Engineer: A phenylalanine juts from a long helix of the target, the flagellar protein FliJ from Gammaproteobacteria, and a 94-residue minibinder lies across it.

The target: MANVKQLTIVLDMAQKKEQDALKVFSQAQQQLNQLKEQMESLVQYKQDYLAQMKPENIHQVSADKLIRLQGFLAQIDQSIFQQRDVIAKASLAVDARREAWAKAKQYADSIVFLIDKQNKEAFLKEDKHQQKMADEFAMMSHHRKRQR

The starting binder: MSSKNGKVLTFKEILKLADYFEKQQRKNVKIALEFAKKSGGRISKKELLDHVLEKISALNEILIYILIYQKNYKGAEKIIKRNNKFVKEVKKLA

Here is the predicted structure of the unmutated complex.
């Protein structure tokens, strides 16, 4: 009984730490998703800009416009390269926080298992005791009838 | 505006643009390789170089279309061959 009470206090602390780790992991995942959305917007913006230069409207474009187009696309590519690096670092951070949460969850689950094991052992011990008392009563009743 | 040639790029100007685009993309290849190296393997060289190749191919497609519109099919073929050669060179770096 003292061990189960102590384990319950430990479980409460473990579950708090698991909840905090889950919150930190969820926040990191949300930040990663925002960074990915920003990159998708940059790629789409590049594609939309390139689409303006399709055959129907391009045959009279000036050299200056093409030079500016190259420069603008180069700026977009630099932003994509930098965003890719930021996303890669954020992805590593998400993985680390997921691992920390998984360890906290595993620890909390192990405390639940120990509590369940001790409760089951106590139940089986009581059940075995009750069966022993019922057997002894049956023997006493049988013995008493015979003396009659 | 009376002449359809008033703002039309000559083949010589188109070749100068192709040279300029290729020069700029060689700079971008160096930048992409530096990003991949600094990442310690977190960022794929192939992924970054594909962005460079997409850009040069799109720019060269514009030049090819202009040459086809001008019925300069031999000029268009020259730009196609230049683009294919550059793509092949860059893919070897991935």
């Amino acid at each position: 009984m003292a061990n189960v009470k102590q384990l319950t206090i430990v479980l409460d602390m473990a579950q708090k730490k698991e909840q905090d780790a889950l919150k930190v992991f969820s926040q990191a995942q949300q930040q990663l998703n925002q960074l990915k959305e920003q990159m998708e917007s940059l790629v789409q913006y590049k594609q939309d800009y390139l689409a303006q230069m399709k055959p129907e409207n391009i045959h009279q474009v000036s050299a200056d416009k093409l030079i500016r187009l190259q420069g603008f696309l180069a700026q977009i590519d630099q932003s994509i390269f930098q965003q890719r690096d930021v996303i890669a670092k954020a992805s590593l951070a998400v993985d680390a926080r997921r691992e920390a949460w998984a360890k906290a969850k595993q620890y909390a689950d192990s405390i639940v298992f120990l509590i369940d094991k001790q409760n089951k052992e106590a139940f089986l011990k009581e059940d075995k005791h009750q069966q022993k008392m019922a057997d002894e009563f049956a023997m006493m009743s049988h013995h008493r009838k015979r003396q009659r | 505006m009376s002449s359809k040639n008033g703002k039309v790029l000559t083949f010589k100007e188109i070749l100068k643009l192709a040279d300029y685009f290729e020069k700029q993309q060689r700079k971008n290849v160096k930048i992409a390789l530096e990003f991949a190296k600094k990442s310690g393997g977190r960022i794929s060289k192939k992924e970054l170089l594909d962005h460079v190749l997409e850009k040069i191919s799109a720019l060269n497609e514009i030049l090819i279309y202009i040459l086809i519109y001008q019925k300069n099919y031999k000029g268009a073929e020259k730009i196609i061959k230049r683009n294919n050669k550059f793509v092949k060179e860059v893919k070897k770096l991935a």

What is known about the fit?

Analyst: Every structure and outcome here is computed, with nothing measured. Two binder helices run along the target, from the loop around its Ile58 to beyond that phenylalanine, Phe81. Each variant is compared with the parent sequence, the best binder up to that point.

Engineer: Take binder leucine 9 to serine and phenylalanine 21 to leucine. Leu9 touches target Ala63, and Phe21 rests on target Leu66 and Gln70.

Analyst: The variant is predicted to bind far more weakly, with no reliable placement. Both edits remove nonpolar surface, so either could be responsible.

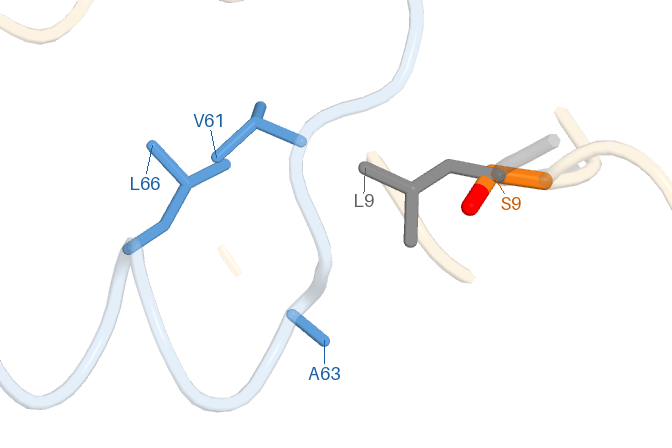
Leucine 9 to serine, overlaid on the parent pose near Val61, Ala63 and Leu66, with the old side chain gray, the new orange and target residues blue. These views use one predicted model apiece and draw its polar contacts as dashes; the text follows the consensus of the predictions, so the two can differ.

Engineer: What about histidine 51 to tyrosine with tyrosine 65 to glutamate? They touch target Ile80 and Pro55, respectively.

Analyst: That comes out ahead in the prediction, and both edits carry forward. Tyr51 reaches target Phe81 as well as Ile80, while Glu65 only grazes target Ile58. The larger ring may cover the nonpolar patch better, though the edits are not separated.

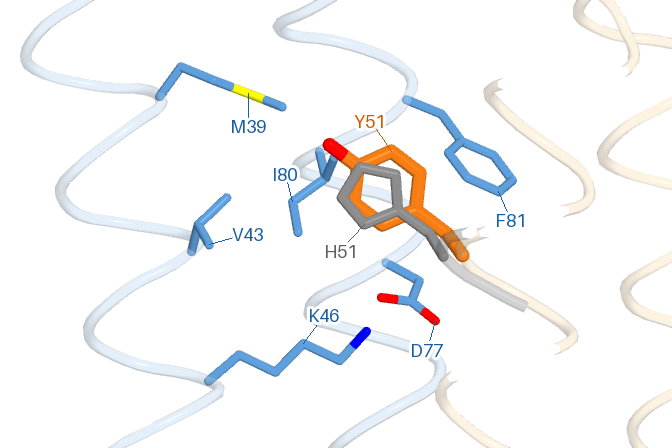
Histidine 51 to tyrosine, with target Met39, Val43, Ile80 and Phe81.

Engineer: And phenylalanine 21 to tyrosine with glutamate 47 to isoleucine? Phe21 meets target Leu66 and Gln70, and Glu47 forms a salt bridge with target Arg84.

Analyst: Predicted binding is much weaker, and the pose is uncertain. Isoleucine cannot form that bridge, and the added hydroxyl may fit poorly.

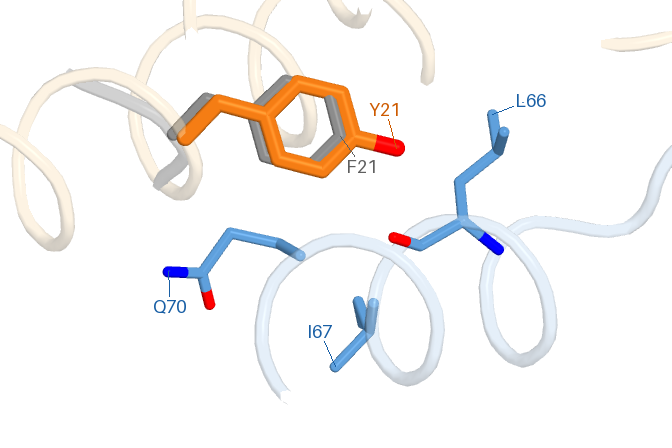
Phenylalanine 21 to tyrosine, overlaid on the parent pose near target Leu66, Ile67 and Gln70.

Engineer: Suppose leucine 9 to aspartate and alanine 32 to isoleucine, where the old residues touch target Ala63 and Phe81.

Analyst: It falls far behind in the prediction, without a dependable pose. Aspartate puts charge at a nonpolar contact, and isoleucine may crowd Phe81.

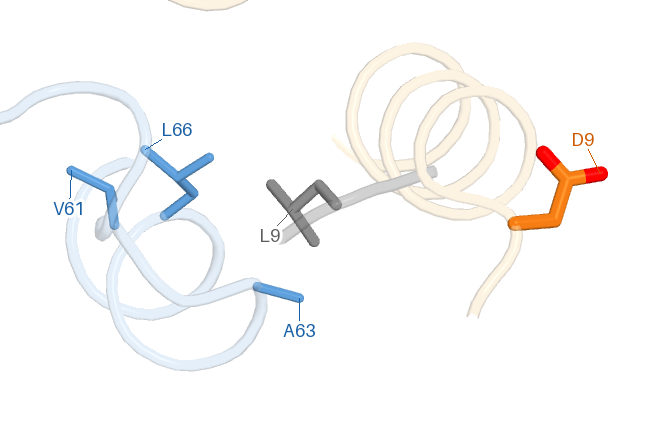
Leucine 9 to aspartate, overlaid on the parent pose near target Val61, Ala63 and Leu66.

Engineer: How about lysine 7 to tyrosine with arginine 42 to serine? Lys7 brushes target His59. Arg42 pairs with target Asp85 and lies against Ala88, Lys89 and Leu92.

Analyst: Much weaker binding is predicted, with no trustworthy placement. Serine may be too short to cover Leu92, but Tyr7 could also be the cause.

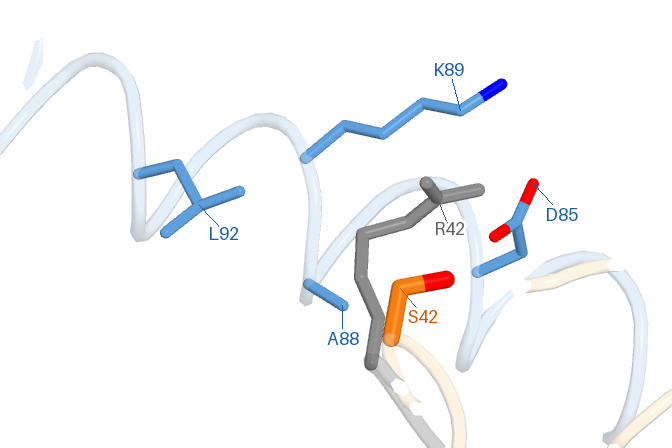
Arginine 42 to serine, overlaid on the parent pose near target Asp85, Ala88, Lys89 and Leu92.

Engineer: Consider phenylalanine 21 to tyrosine with glutamate 47 to leucine, again at the contacts with target Leu66, Gln70 and Arg84.

Analyst: This too comes out far behind in the prediction, its pose unresolved. Leucine cannot pair with Arg84 either, although Tyr21 still confounds the comparison.

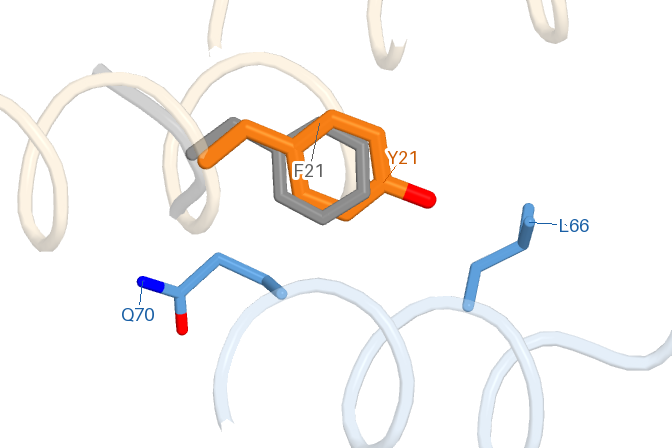
Phenylalanine 21 to tyrosine, overlaid on the parent pose near target Leu66 and Gln70.

Engineer: What of asparagine 28 to lysine and isoleucine 43 to leucine? Asn28 skims target Gln70 and Ala74, and Ile43 sits against target Arg84 and Asp85.

Analyst: The pair is predicted to bind far more weakly. Lys28 rests on Ala74, Leu43 keeps the same neighbours, and binder Ile62 loses target Leu66. These small shifts do not explain so large a drop.

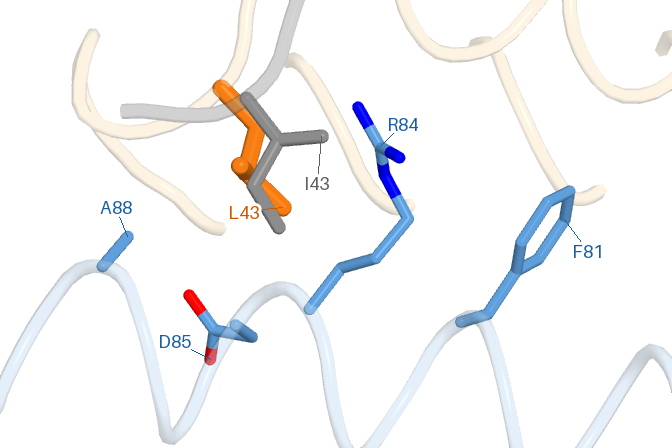
Isoleucine 43 to leucine, with target Phe81, Arg84, Asp85 and Ala88.

Engineer: Take lysine 7 to serine with isoleucine 62 to tyrosine. Lys7 grazes target His59, and Ile62 nestles against target Ile58 and Leu66.

Analyst: The prediction puts it far behind. Ser7 brushes target Gln60 and Val61. Tyr62 hydrogen-bonds to the target's Leu50 backbone and adds Met53, Lys54 and Leu69 as neighbours. Those gains do not account for the result, though the ring might strain the fit.

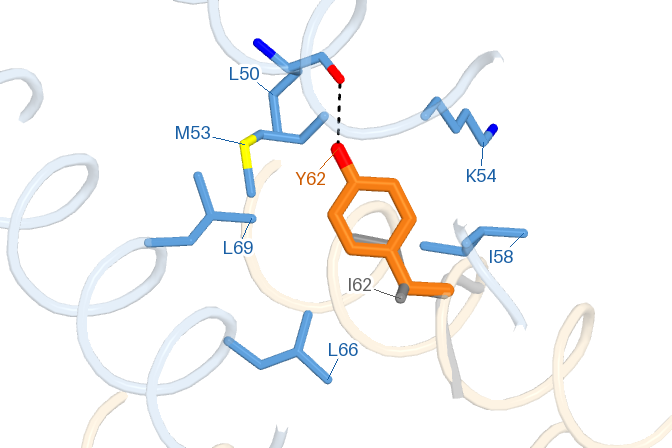
Isoleucine 62 to tyrosine, with target Leu50, Met53, Lys54, Ile58, Leu66 and Leu69.

Engineer: And glutamate 47 to arginine alone, at the salt bridge with target Arg84?

Analyst: It is predicted to bind much more weakly, and no convincing pose emerges. Attraction presumably turns to repulsion. Every variant lacking Glu47 fares badly in the prediction, which suggests the acid matters.

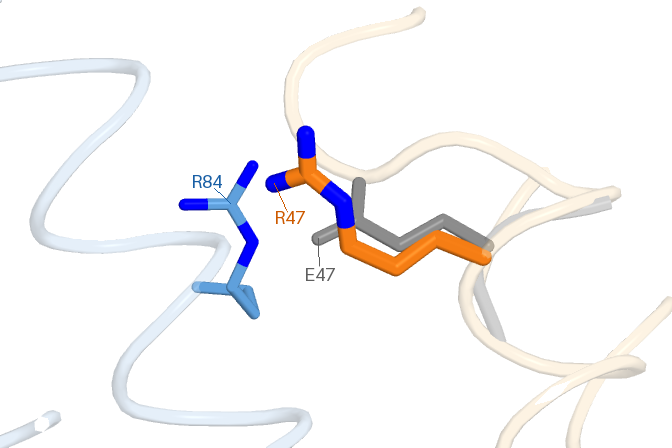
Glutamate 47 to arginine, overlaid on the parent pose near target Arg84.

Engineer: What about phenylalanine 35 to tyrosine with lysine 91 to arginine? Phe35 covers target Phe81, Gln82 and Asp85, while binder Lys91 has no lasting target contact.

Analyst: This variant is predicted to bind far more tightly and becomes the parent sequence. Tyr35 keeps those contacts and hydrogen-bonds to target Gln78, while Arg91 stays clear. Binder Ile43 and Glu54 also gain target Ala88 and Leu50. The fit may improve broadly, but neither edit can be singled out.

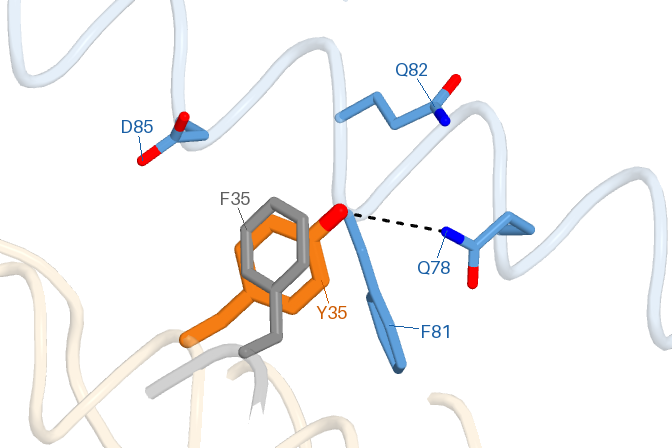
Phenylalanine 35 to tyrosine, with target Gln78, Phe81, Gln82 and Asp85.

Engineer: Consider glutamate 65 to lysine. Glu65 now forms a salt bridge with target Lys54.

Analyst: That comes out behind in the prediction. Lys65 merely skims target Ile58, perhaps because Lys54 repels it.

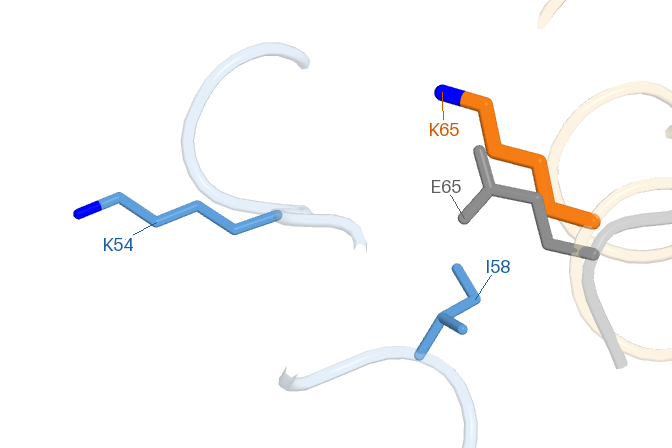
Glutamate 65 to lysine, with target Lys54 and Ile58.

Engineer: And leucine 59 to tyrosine? Leu59 sits among target Leu69, Gln70 and Leu73.

Analyst: Predicted binding weakens sharply, leaving no reliable pose. This leucine-lined spot probably lacks room for a rigid ring with a polar tip.

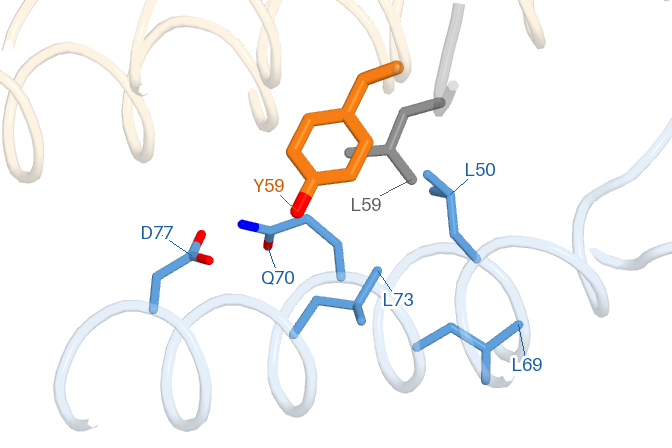
Leucine 59 to tyrosine, with target Leu50, Leu69, Gln70, Leu73 and Asp77.

Engineer: Suppose leucine 9 to glutamate and leucine 17 to phenylalanine. Both leucines touch target Ala63, and Leu17 also meets Ile67.

Analyst: It lands far behind in the prediction, with its placement uncertain. Phe17 may be too bulky. Polar replacements for Leu9 keep coinciding with large losses, though always beside another edit.

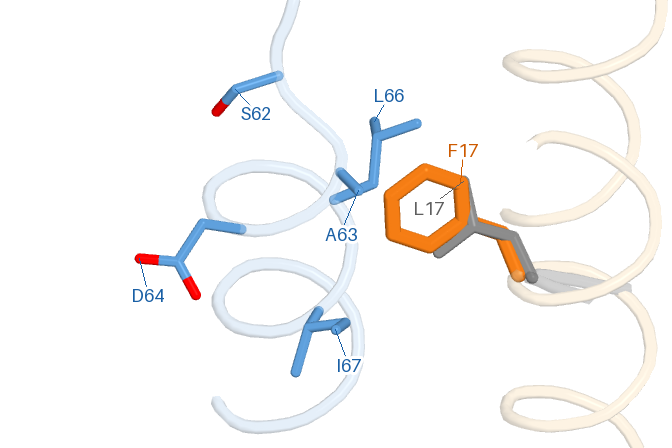
Leucine 17 to phenylalanine, overlaid on the parent pose near target Ala63, Leu66 and Ile67.

Engineer: How about lysine 55 to serine? Lys55 lies on target Leu73 and forms a salt bridge with Asp77.

Analyst: Tighter binding is predicted, so the edit joins the parent sequence. Ser55 keeps Leu73 and hydrogen-bonds to target Lys46 and Asp77. Binder Gln25 and Asn28 gain hydrogen bonds to target Gln70 and the Ala74 backbone, while Tyr51 loses target Phe81. A small hydroxyl seems to suit both opposite charges and may let the helices settle closer.

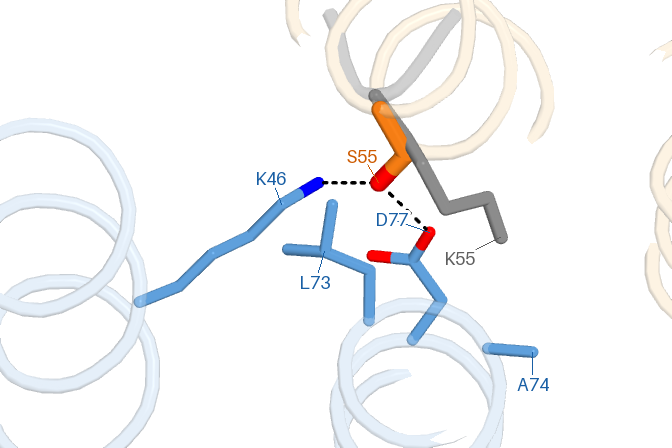
Lysine 55 to serine, with target Lys46, Leu73, Ala74 and Asp77.

Engineer: Take tyrosine 51 to phenylalanine with glutamate 65 to glutamine. Tyr51 covers target Met39, Val43 and Ile80, with a backbone hydrogen bond to Lys46. Glu65 touches target Ile58 and pairs with Lys54.

Analyst: The prediction is about level, so the parent sequence stays. Phe51 keeps the same contacts, and Gln65 keeps only Ile58. Both the hydroxyl and that salt bridge appear dispensable.

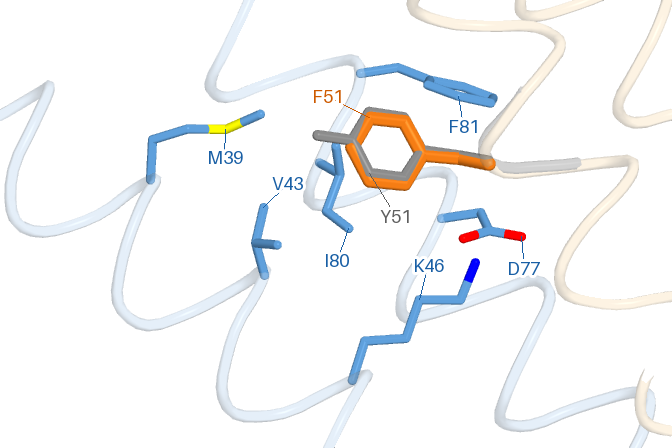
Tyrosine 51 to phenylalanine, with target Met39, Val43, Lys46 and Ile80.

Engineer: What of tyrosine 35 to methionine and tyrosine 69 to threonine? Tyr35 lies over target Phe81, Gln82 and Asp85, and Tyr69 against target Ile58 and His59.

Analyst: Predicted binding hardly changes, and neither is kept. Met35 still covers Phe81 and Asp85, and Thr69 retains both partners, so neither position seems to require a ring.

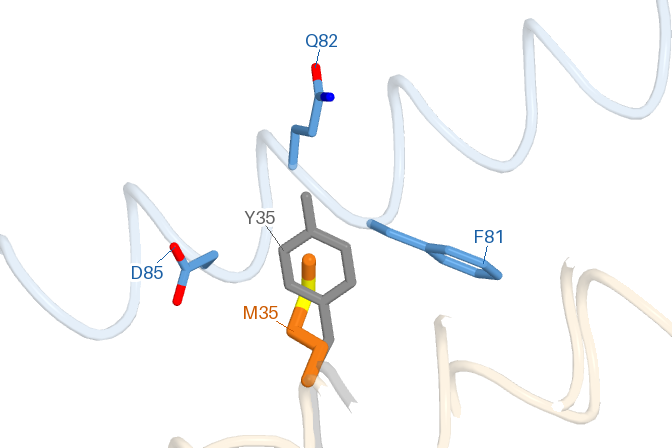
Tyrosine 35 to methionine, with target Phe81, Gln82 and Asp85.

Engineer: And arginine 42 to leucine with glutamate 65 to serine? Arg42 now touches target Leu92, pairs with Asp95, and hydrogen-bonds to Ser91 and, through backbone, Arg84. Glu65 meets target Lys54 and Ile58.

Analyst: They come out roughly even in the prediction and are not adopted. Leu42 keeps the backbone bond and covers target Ala88 and Leu92, while Ser65 keeps Ile58. Nonpolar contact may stand in for arginine's polar bonds.

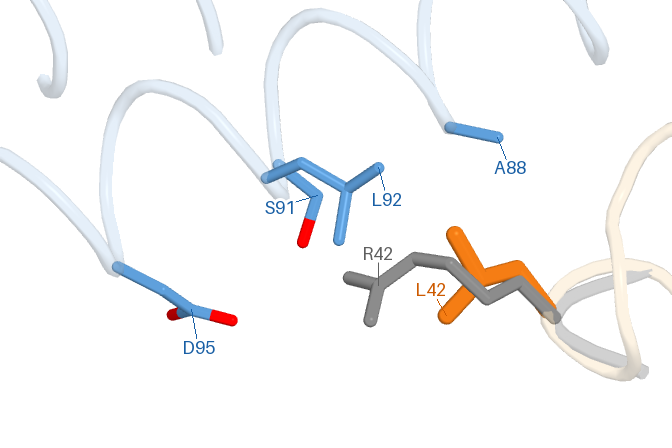
Arginine 42 to leucine, with target Ala88, Ser91, Leu92 and Asp95.

Engineer: Consider arginine 42 to histidine, at those same contacts, with valine 52 to leucine. Val52 touches target Phe81.

Analyst: Again the predicted change is negligible. His42 retains only target Leu92, Leu52 adds target Asp77, and binder Gln25 and Asn28 lose their bonds to target Gln70 and Ala74. Covering Leu92 may be enough at position 42.

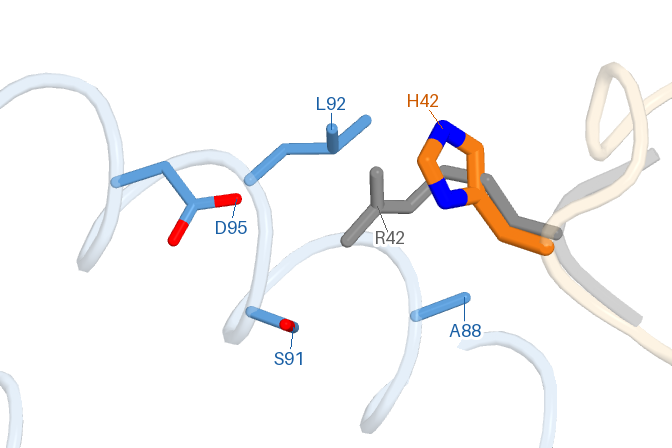
Arginine 42 to histidine, with target Ala88, Ser91, Leu92 and Asp95.

Engineer: Which design is best overall?

Analyst: The one carrying Tyr35, Tyr51, Ser55, Glu65 and Arg91. It is predicted to bind far more tightly than the start, with a confidently modelled interface.

Its sequence: MSSKNGKVLTFKEILKLADYFEKQQRKNVKIALEYAKKSGGRISKKELLDYVLESISALNEILIEILIYQKNYKGAEKIIKRNNKFVKEVRKLA

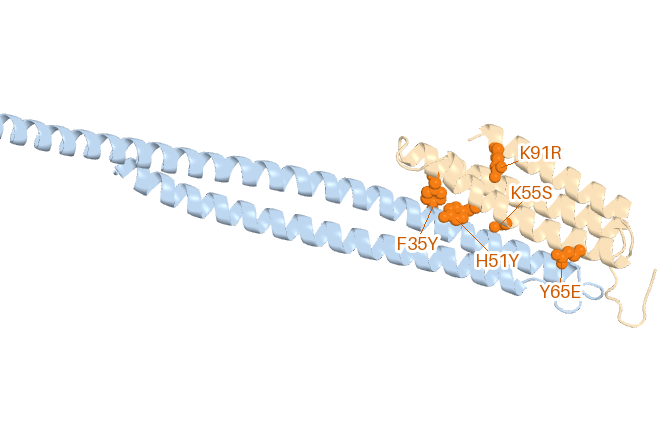
The final complex, with the target pale blue, the binder pale orange and the side chains that differ from the start as orange spheres.

Engineer: So what does this target want from a binder?

Analyst: The predictions favor an acid at binder position 47 facing target Arg84, leucine at 59 against target Leu69 and Leu73, and serine at 55 between target Lys46 and Asp77. They also favor a tyrosine or phenylalanine at 51 over target Ile80, tyrosine or methionine at 35 over target Phe81, and enough bulk at 42 to reach target Leu92.

Paired edits suggest, less firmly, keeping binder Leu9, Leu17, Phe21, Ala32 and Ile62 for nonpolar contact, along with Asn28 and Ile43. Position 65 accepts acidic or neutral polar residues. The predictions argue against positive charge at 47 or 65, and against a bulky ring at 59 and possibly 62.